The target is bacteriohemerythrin from Gammaproteobacteria.

Target sequence: MEDGEKKDYIDAILEELISCTVWHFRHEERLMLKYAYDGYSEHRKEHEELIESIKALQQERKKEGISVTQDDIEFLEHWLTGHILGADMDLGAYLSEVM

Starting minibinder sequence: SLSELVALVYAFLARGLLEAFREFARAFREGPDDPEKIAEAAREFFEVLRASRVLHRILERLPDSDDSEEVRAFYEFFVERLRRQ

Predicted structure:
């Protein structure tokens, strides 16, 4: 696989990975609304913050003509760690109480 | 209890998603131009996301049906999957 094709393929994998993560966020948000989760606004705010950060990051890399960087991936890993171990675990605890 | 089982299943899903993304990040760090290795790691992440759809559908039905057996089956599926990691 040529270098340009490798870059395009990796970029496509990342773009799909991000899209699927947004799907997951929307599923969580529907569940939060169904069960009247009082943390909905704060949890959704974290989702929107990540989505906005990813869009800005992708726009900057497009302007630079490069693919995502190691620093970009480390940002996503750090953010996901905090969100999942915090907000998602809080949601899970709430669901177990109301179900 | 069903409440405890739901909490465990959601915790396993959440941790599984994080672990799968960490595998993707590692593959990207170790070989940023090795697309087959990166794709393999990403596939794990997609599998966890697919499983999350099943869980969310079950959770959306719980007030209206007896889904305790479905929740237990999903729990056993996730526990076995994590042991293989």
């Amino acid at each position: 696989m040529e270098d340009g094709e490798k870059k395009d393929y990796i970029d496509a994998i990342l773009e799909e990975l991000i899209s699927c993560t947004v799907w997951h966020f929307r599923h969580e948000e529907r569940l939060m609304l169904k069960y009247a989760y009082d943390g909905y606004s704060e949890h959704r705010k974290e989702h929107e913050e990540l989505i906005e950060s990813i869009k800005a990051l992708q726009q900057e890399r497009k302007k630079e003509g490069i693919s995502v960087t190691q620093d970009d991936i480390e940002f996503l890993e750090h953010w996901l760690t905090g969100h999942i171990l915090g907000a998602d675990m809080d949601l899970g605890a709430y669901l177990s109480e109301v179900m | 209890s069903l409440s405890e089982l739901v909490a465990l299943v959601y915790a396993f899903l959440a941790r599984g998603l994080l672990e799968a993304f960490r595998e993707f990040a590692r593959a990207f760090r170790e070989g940023p131009d090795d697309p087959e290795k990166i794709a393999e790691a990403a596939r794990e992440f997609f599998e966890v996301l697919r499983a999350s759809r099943v869980l969310h559908r079950i959770l959306e039905r719980l007030p209206d049906s007896d889904d305790s057996e479905e929740v237990r089956a999903f729990y056993e599926f996730f526990v076995e999957r994590l042991r293989r990691q």

All structures and binding effects described here were predicted from computer models of the interface, not measured.

## Variant 1: F28H/H56Y

In the binder's first helix, F28 lay against target I10, V68, Q70 and I73; in its second, H56 touched target H27, E28 and L31. With F28H/H56Y, the modelled interface deteriorated, and the starting design stayed. H28 hydrogen-bonded to target Q70 but left I10 and V68, while Y56 reached target W23 and hydrogen-bonded to H24. Lost hydrophobic contact at 28 may have mattered, or the tyrosine may have disturbed its binder neighbours F46, L49 and R53, which all gave up contacts.

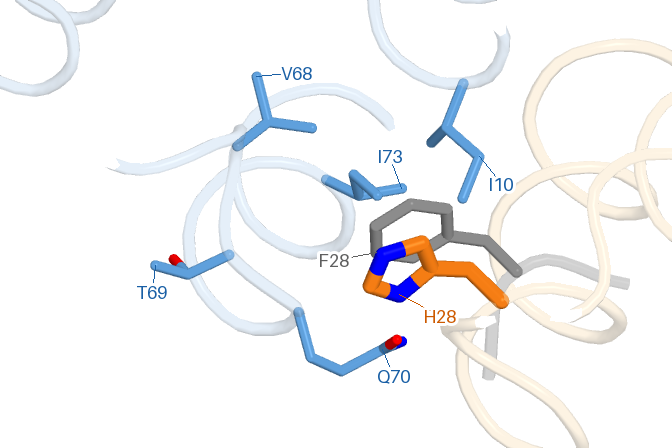
F28H beside target I10, V68, T69, Q70 and I73, with the old side chain gray, the new one orange and target residues blue. Here and below, any dashes link polar atoms that lie close in one sampled model; a bond that most other predictions lack is treated as absent in the text.

## Variant 2: A39S/L62I

Both changes fell in the binder's second helix, where A39 grazed target Y9 and I13, and L62 rested on target M99. The modelled interface was essentially unchanged, and neither was kept. S39 touched target Y9, while I62 traded the M99 contact for a backbone hydrogen bond to target Y35. These modest exchanges may have balanced out.

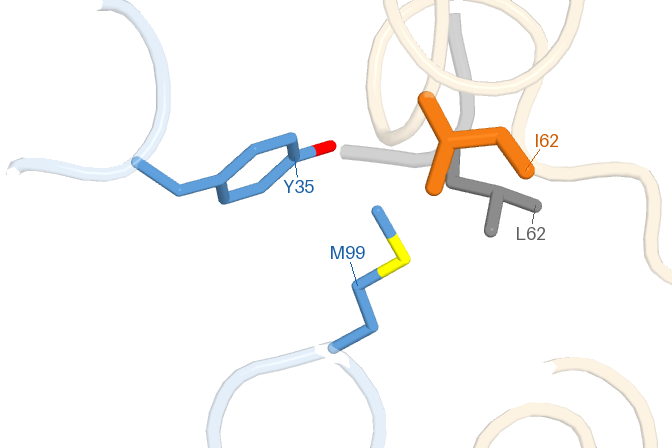
L62I with target Y35 and M99.

## Variant 3: A14L/R53Y

Binder A14, in the first helix, hardly reached target I84 and M89, and R53, in the second, lay along target W23 and H27. The modelled interface improved, making this the best design so far. L14 settled against target I84, D88 and M89, probably filling space that alanine had left empty. Y53 kept the arginine's partners, offering those rings an aromatic face. Either change could have been responsible.

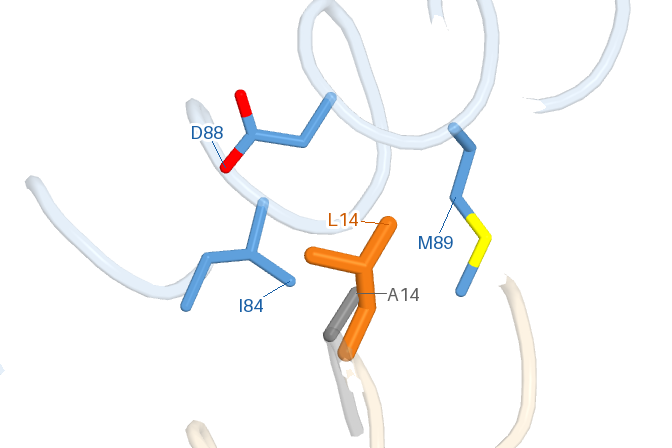
A14L with target I84, D88 and M89.

## Variant 4: S3D/L14F

Near the binder's N-terminus, S3 hydrogen-bonded to the backbone of target S96, while L14 sat against target I84, D88 and M89. Here the modelled interface deteriorated sharply, and both changes were dropped. D3 lost the hydrogen bond, and F14 lost target I84. A rigid ring may fit this spot less well than leucine, though the aspartate could also have been costly.

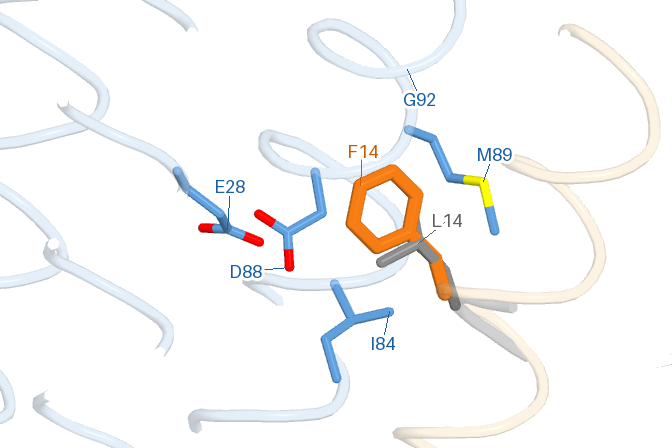
L14F with target E28, I84, D88, M89 and G92.

## Variant 5: R29T/A39M

Binder R29, late in the first helix, formed a salt bridge with target E77, and A39 skimmed target Y9 and I13. The modelled interface deteriorated, so the variant was set aside. T29 touched target Q70, and M39 leaned on target I13. The lost salt bridge was the likelier cause, since threonine has neither arginine's reach nor its charge.

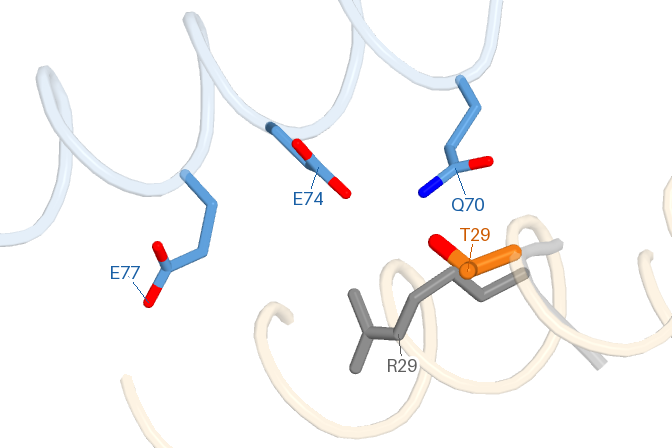
R29T with target Q70, E74 and E77.

## Variant 6: L18I/A39R

Binder L18, midway along the first helix, touched target T81, I84 and L85, while A39 again had only a light hold on target Y9 and I13. The modelled interface held about level, and neither change was adopted. I18 let go of target T81; R39 lay against target Y9 and I13 and hydrogen-bonded to the tyrosine. Position 39 seemed to have room for a long side chain without clearly profiting from it.

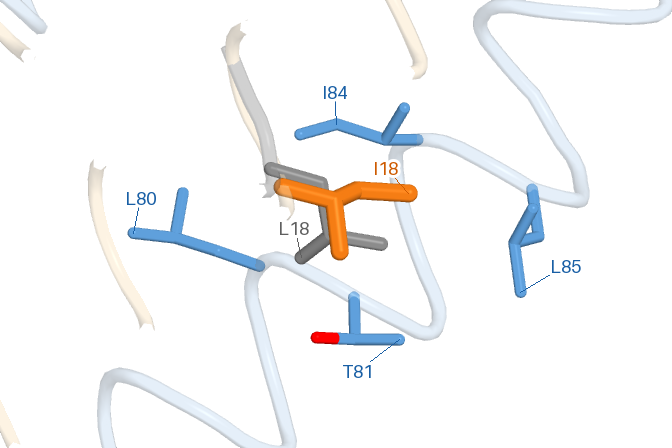
L18I with target L80, T81, I84 and L85.

## Variant 7: F45Y/D66R

F45, in the binder's second helix, rested on target L17, and the binder's loop residue D66 had no lasting contact with the target. Together the changes improved the modelled interface, and both were carried forward. Y45 kept target L17 and added a hydrogen bond to T21, while R66 stayed clear of the target. The new hydroxyl was the more visible explanation, although the charge reversal might have helped indirectly near this acidic protein.

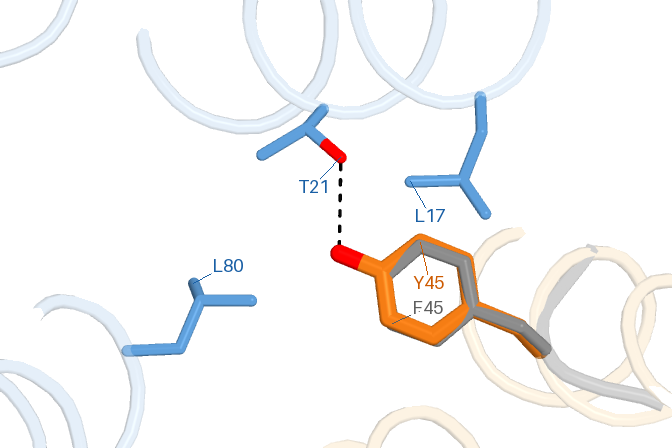
F45Y with target L17, T21 and L80.

## Variant 8: P35L/Y45F

At the start of the binder's second helix, P35 met target K6, Y9 and I10; Y45 touched target L17 and hydrogen-bonded to T21. The modelled interface deteriorated, leaving variant 7 as the best design so far. L35 kept the proline's partners and added target M1, but F45 could not bond to T21. This supported a role for the hydroxyl, though losing a proline that suits a helix start may also have hurt.

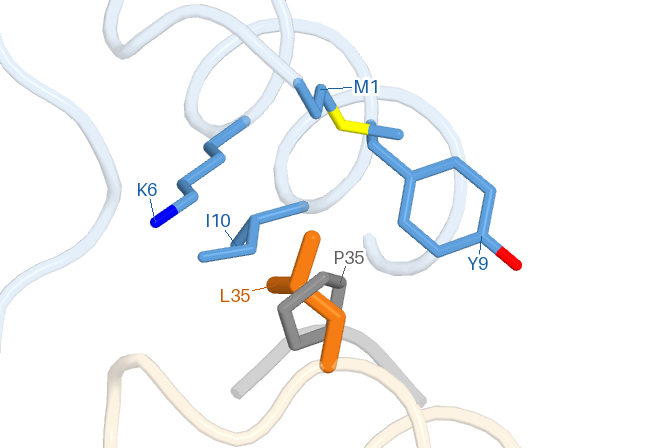
P35L with target M1, K6, Y9 and I10.

## Variant 9: L18W/Y45E

Binder L18 lay against target T81, I84 and L85, and Y45 bridged target L17 and T21. A large deterioration of the modelled interface followed, and the pair was discarded. W18 hydrogen-bonded to target T81 but left L85, and nearby binder L14, L17 and F21 lost contacts, suggesting crowding. E45 made no stable contact at all, and a carboxylate is a poor substitute for a ring beside the target's leucine.

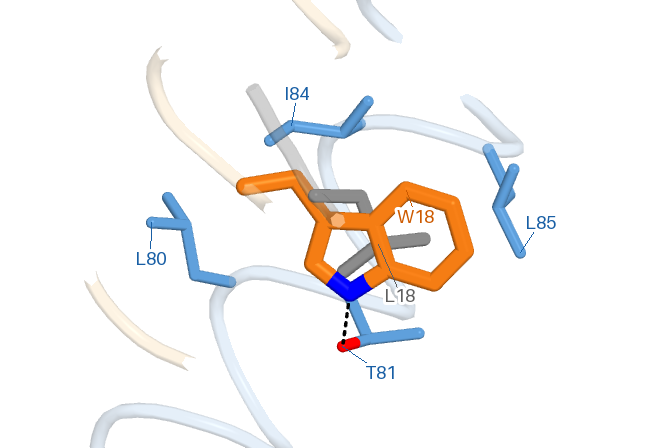
L18W with target L80, T81, I84 and L85.

## Variant 10: Y10W/P63A

By this stage Y10, in the binder's first helix, touched only target G92, and P63, late in the second, had no persistent partner. The modelled interface improved greatly, and this became the best design so far. W10 spread across target L31, L91, G92 and L95 and hydrogen-bonded to the backbone of D88. The indole probably suited the hydrophobic hollow around the glycine, while its NH found an acceptor. A63 and binder L2 also reached target M99, so the tryptophan could not take sole credit.

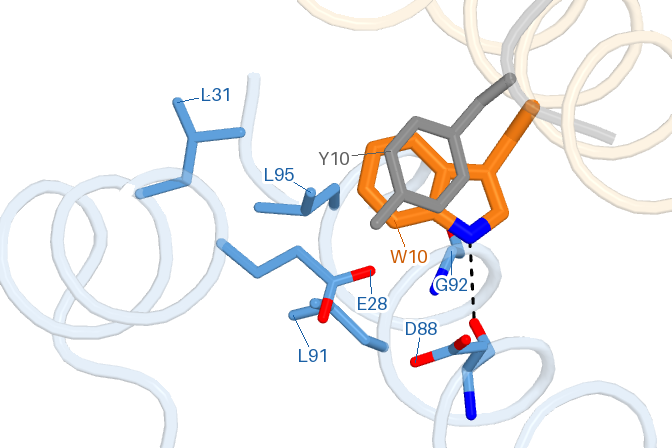
Y10W with target E28, L31, D88, L91, G92 and L95.

## Variant 11: L17P/E60S

In the binder's first helix, L17 touched target I84; in its second, E60 lay against target L31 and formed salt bridges with R30 and K34. The modelled interface deteriorated, and neither change survived. P17 lost touch with the target, and S60 retained only a hydrogen bond to target K34. Both were plausible causes, as proline strains a helix and serine cannot balance positive charge.

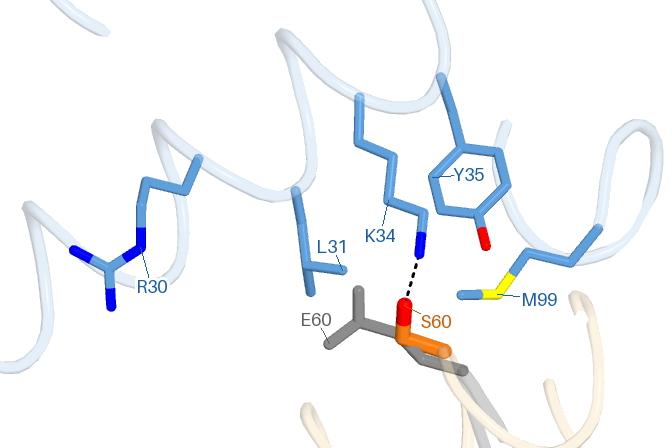
E60S with target R30, L31, K34, Y35 and M99.

## Variant 12: F28M/F46L

Binder F28 now contacted target Q70 and I73, and F46, in the second helix, covered target E16, L17 and C20. Little changed in the modelled interface, so both phenylalanines stayed. M28 touched target I10 and I73, and L46 kept target E16 and C20. Hydrophobic bulk apparently sufficed at these positions without a ring.

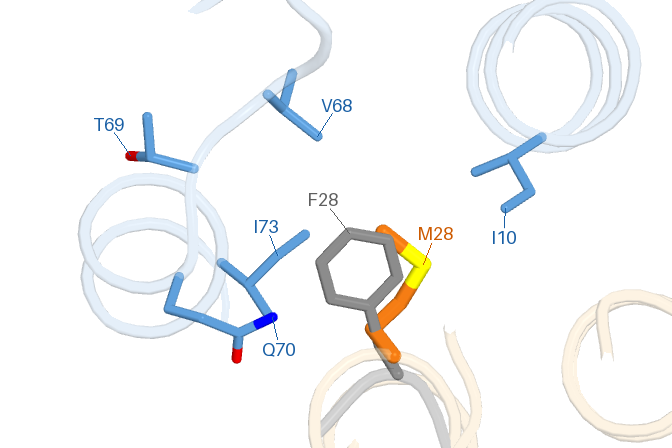
F28M with target I10, V68, T69, Q70 and I73.

## Variant 13: L59K/D64Q

Toward the end of the binder's second helix, L59 brushed target M99, and D64 formed a salt bridge with target K34. The modelled interface deteriorated severely, and the variant was rejected. Q64 lost its partner, and K59 lay against target M99 while binder L2 and V6 lost contact with it. The likely costs were the broken salt bridge and a charge intruding on a hydrophobic cluster.

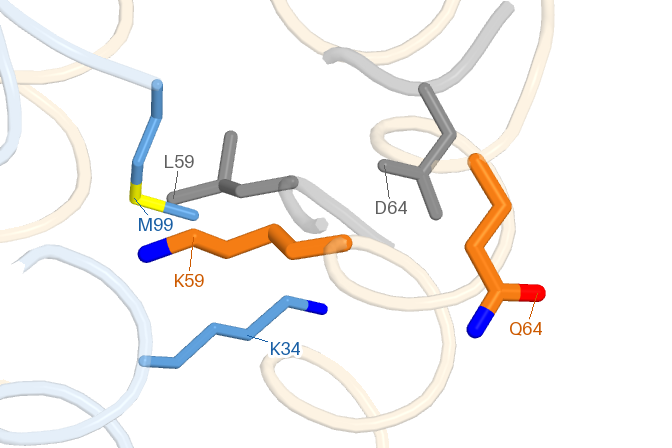
L59K/D64Q with target K34 and M99.

## Variant 14: F46Y/Y53W

Binder F46 lay over target E16, L17 and C20, and Y53 against target W23 and H27. The modelled interface neither improved nor deteriorated appreciably, and the changes were not retained. Y46 held only target C20, while W53 kept the tyrosine's partners. The larger ring seemed to find nothing further to cover.

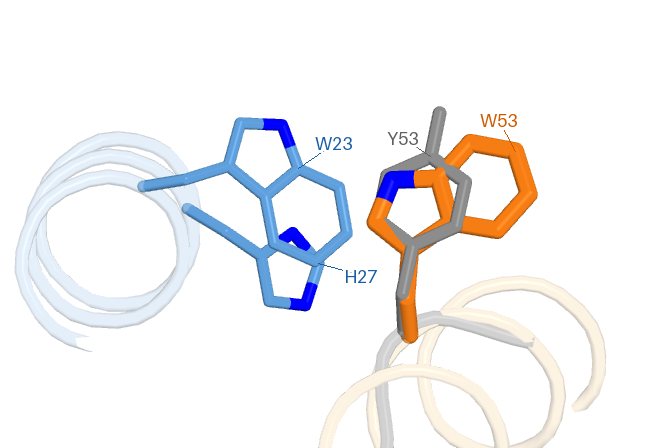
Y53W with target W23 and H27.

## Variant 15: A25K/E36D

A25, in the binder's first helix, came only loosely against target I73 and E77, as did E36, in the second, against target Y9. The modelled interface remained much the same, as did the choice of design. K25 lay along target I73, E74 and E77 and formed a salt bridge with E77, while D36 stayed marginal. The contacts did not explain the lack of gain, though exposed salt bridges often add little.

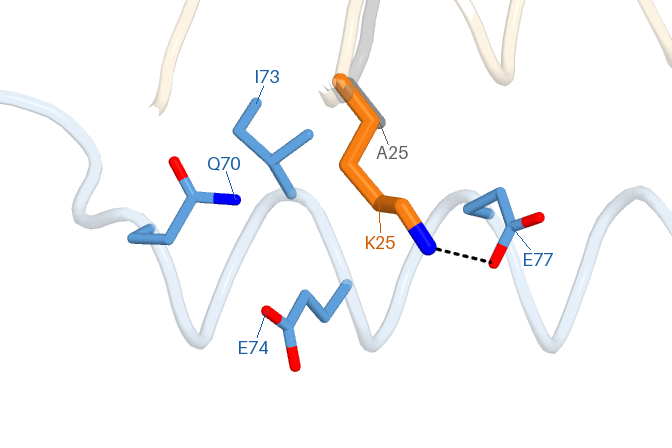
A25K with target Q70, I73, E74 and E77.

## Variant 16: A7D/F24Y

In the binder's first helix, A7 just reached target S96, and F24 rested on target L17. There was no clear shift in the modelled interface, and neither change was taken up. D7 hydrogen-bonded to target S96, and Y24 added target I73. Binder W10 lost target L31, which may have offset those gains.

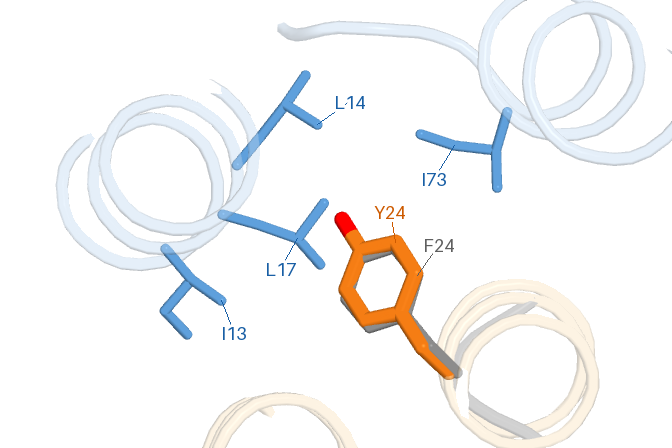
F24Y with target I13, L14, L17 and I73.

## Variant 17: L49Y/E60Q

In the binder's second helix, L49 touched target C20 and H24, while E60 met target L31 and paired with R30 and K34. The modelled interface deteriorated, and the variant was not kept. Y49 added a hydrogen bond to target T21. Q60 kept target L31 and hydrogen-bonded to K34, but lost the salt bridges. As with E60S, the missing charge was a likely cause, although neither change was tested alone.

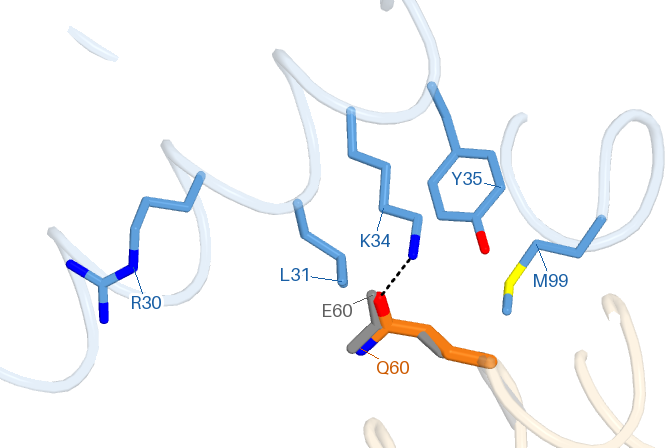
E60Q with target R30, L31, K34, Y35 and M99.

## The final design

The best design overall was variant 10, carrying Y10W/A14L/F45Y/R53Y/P63A/D66R. Its modelled interface was confidently predicted and greatly improved over the start.

Final sequence: SLSELVALVWAFLLRGLLEAFREFARAFREGPDDPEKIAEAAREYFEVLRASYVLHRILERLADSRDSEEVRAFYEFFVERLRRQ

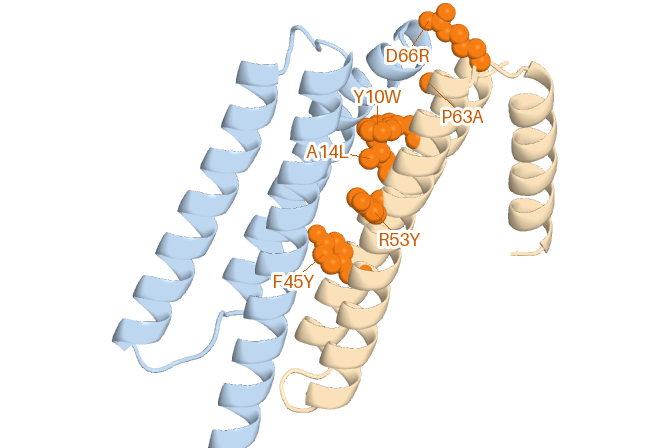
The final complex, with the target pale blue, the binder pale orange and the side chains that differ from the start as orange spheres.

The predictions favor two binder helices laying hydrophobic side chains along the target's helices. On the first, they favor tryptophan at 10, over target L31, L91, G92 and L95, and leucine at 14, against target I84 and M89. Binder L17, L18, F21 and F24 continue that strip, and L2, V6 and A63 gather around target M99.

On the second helix, they favor tyrosine at 45 to reach both target L17 and T21, an aromatic ring at 53 against target W23 and H27, and acidic residues at 60 and 64 facing target R30 and K34. Positions 28 and 46 appear to accept other sizeable hydrophobic residues, and extra polar contacts from 7, 25 and 39 brought no clear predicted gain.

Because changes came in pairs, each preference remains an inference. The predictions argue against bulky rings at 14 and 18, proline at 17, charge at 45 or 59, and giving up the salt bridges to target R30, K34 or E77.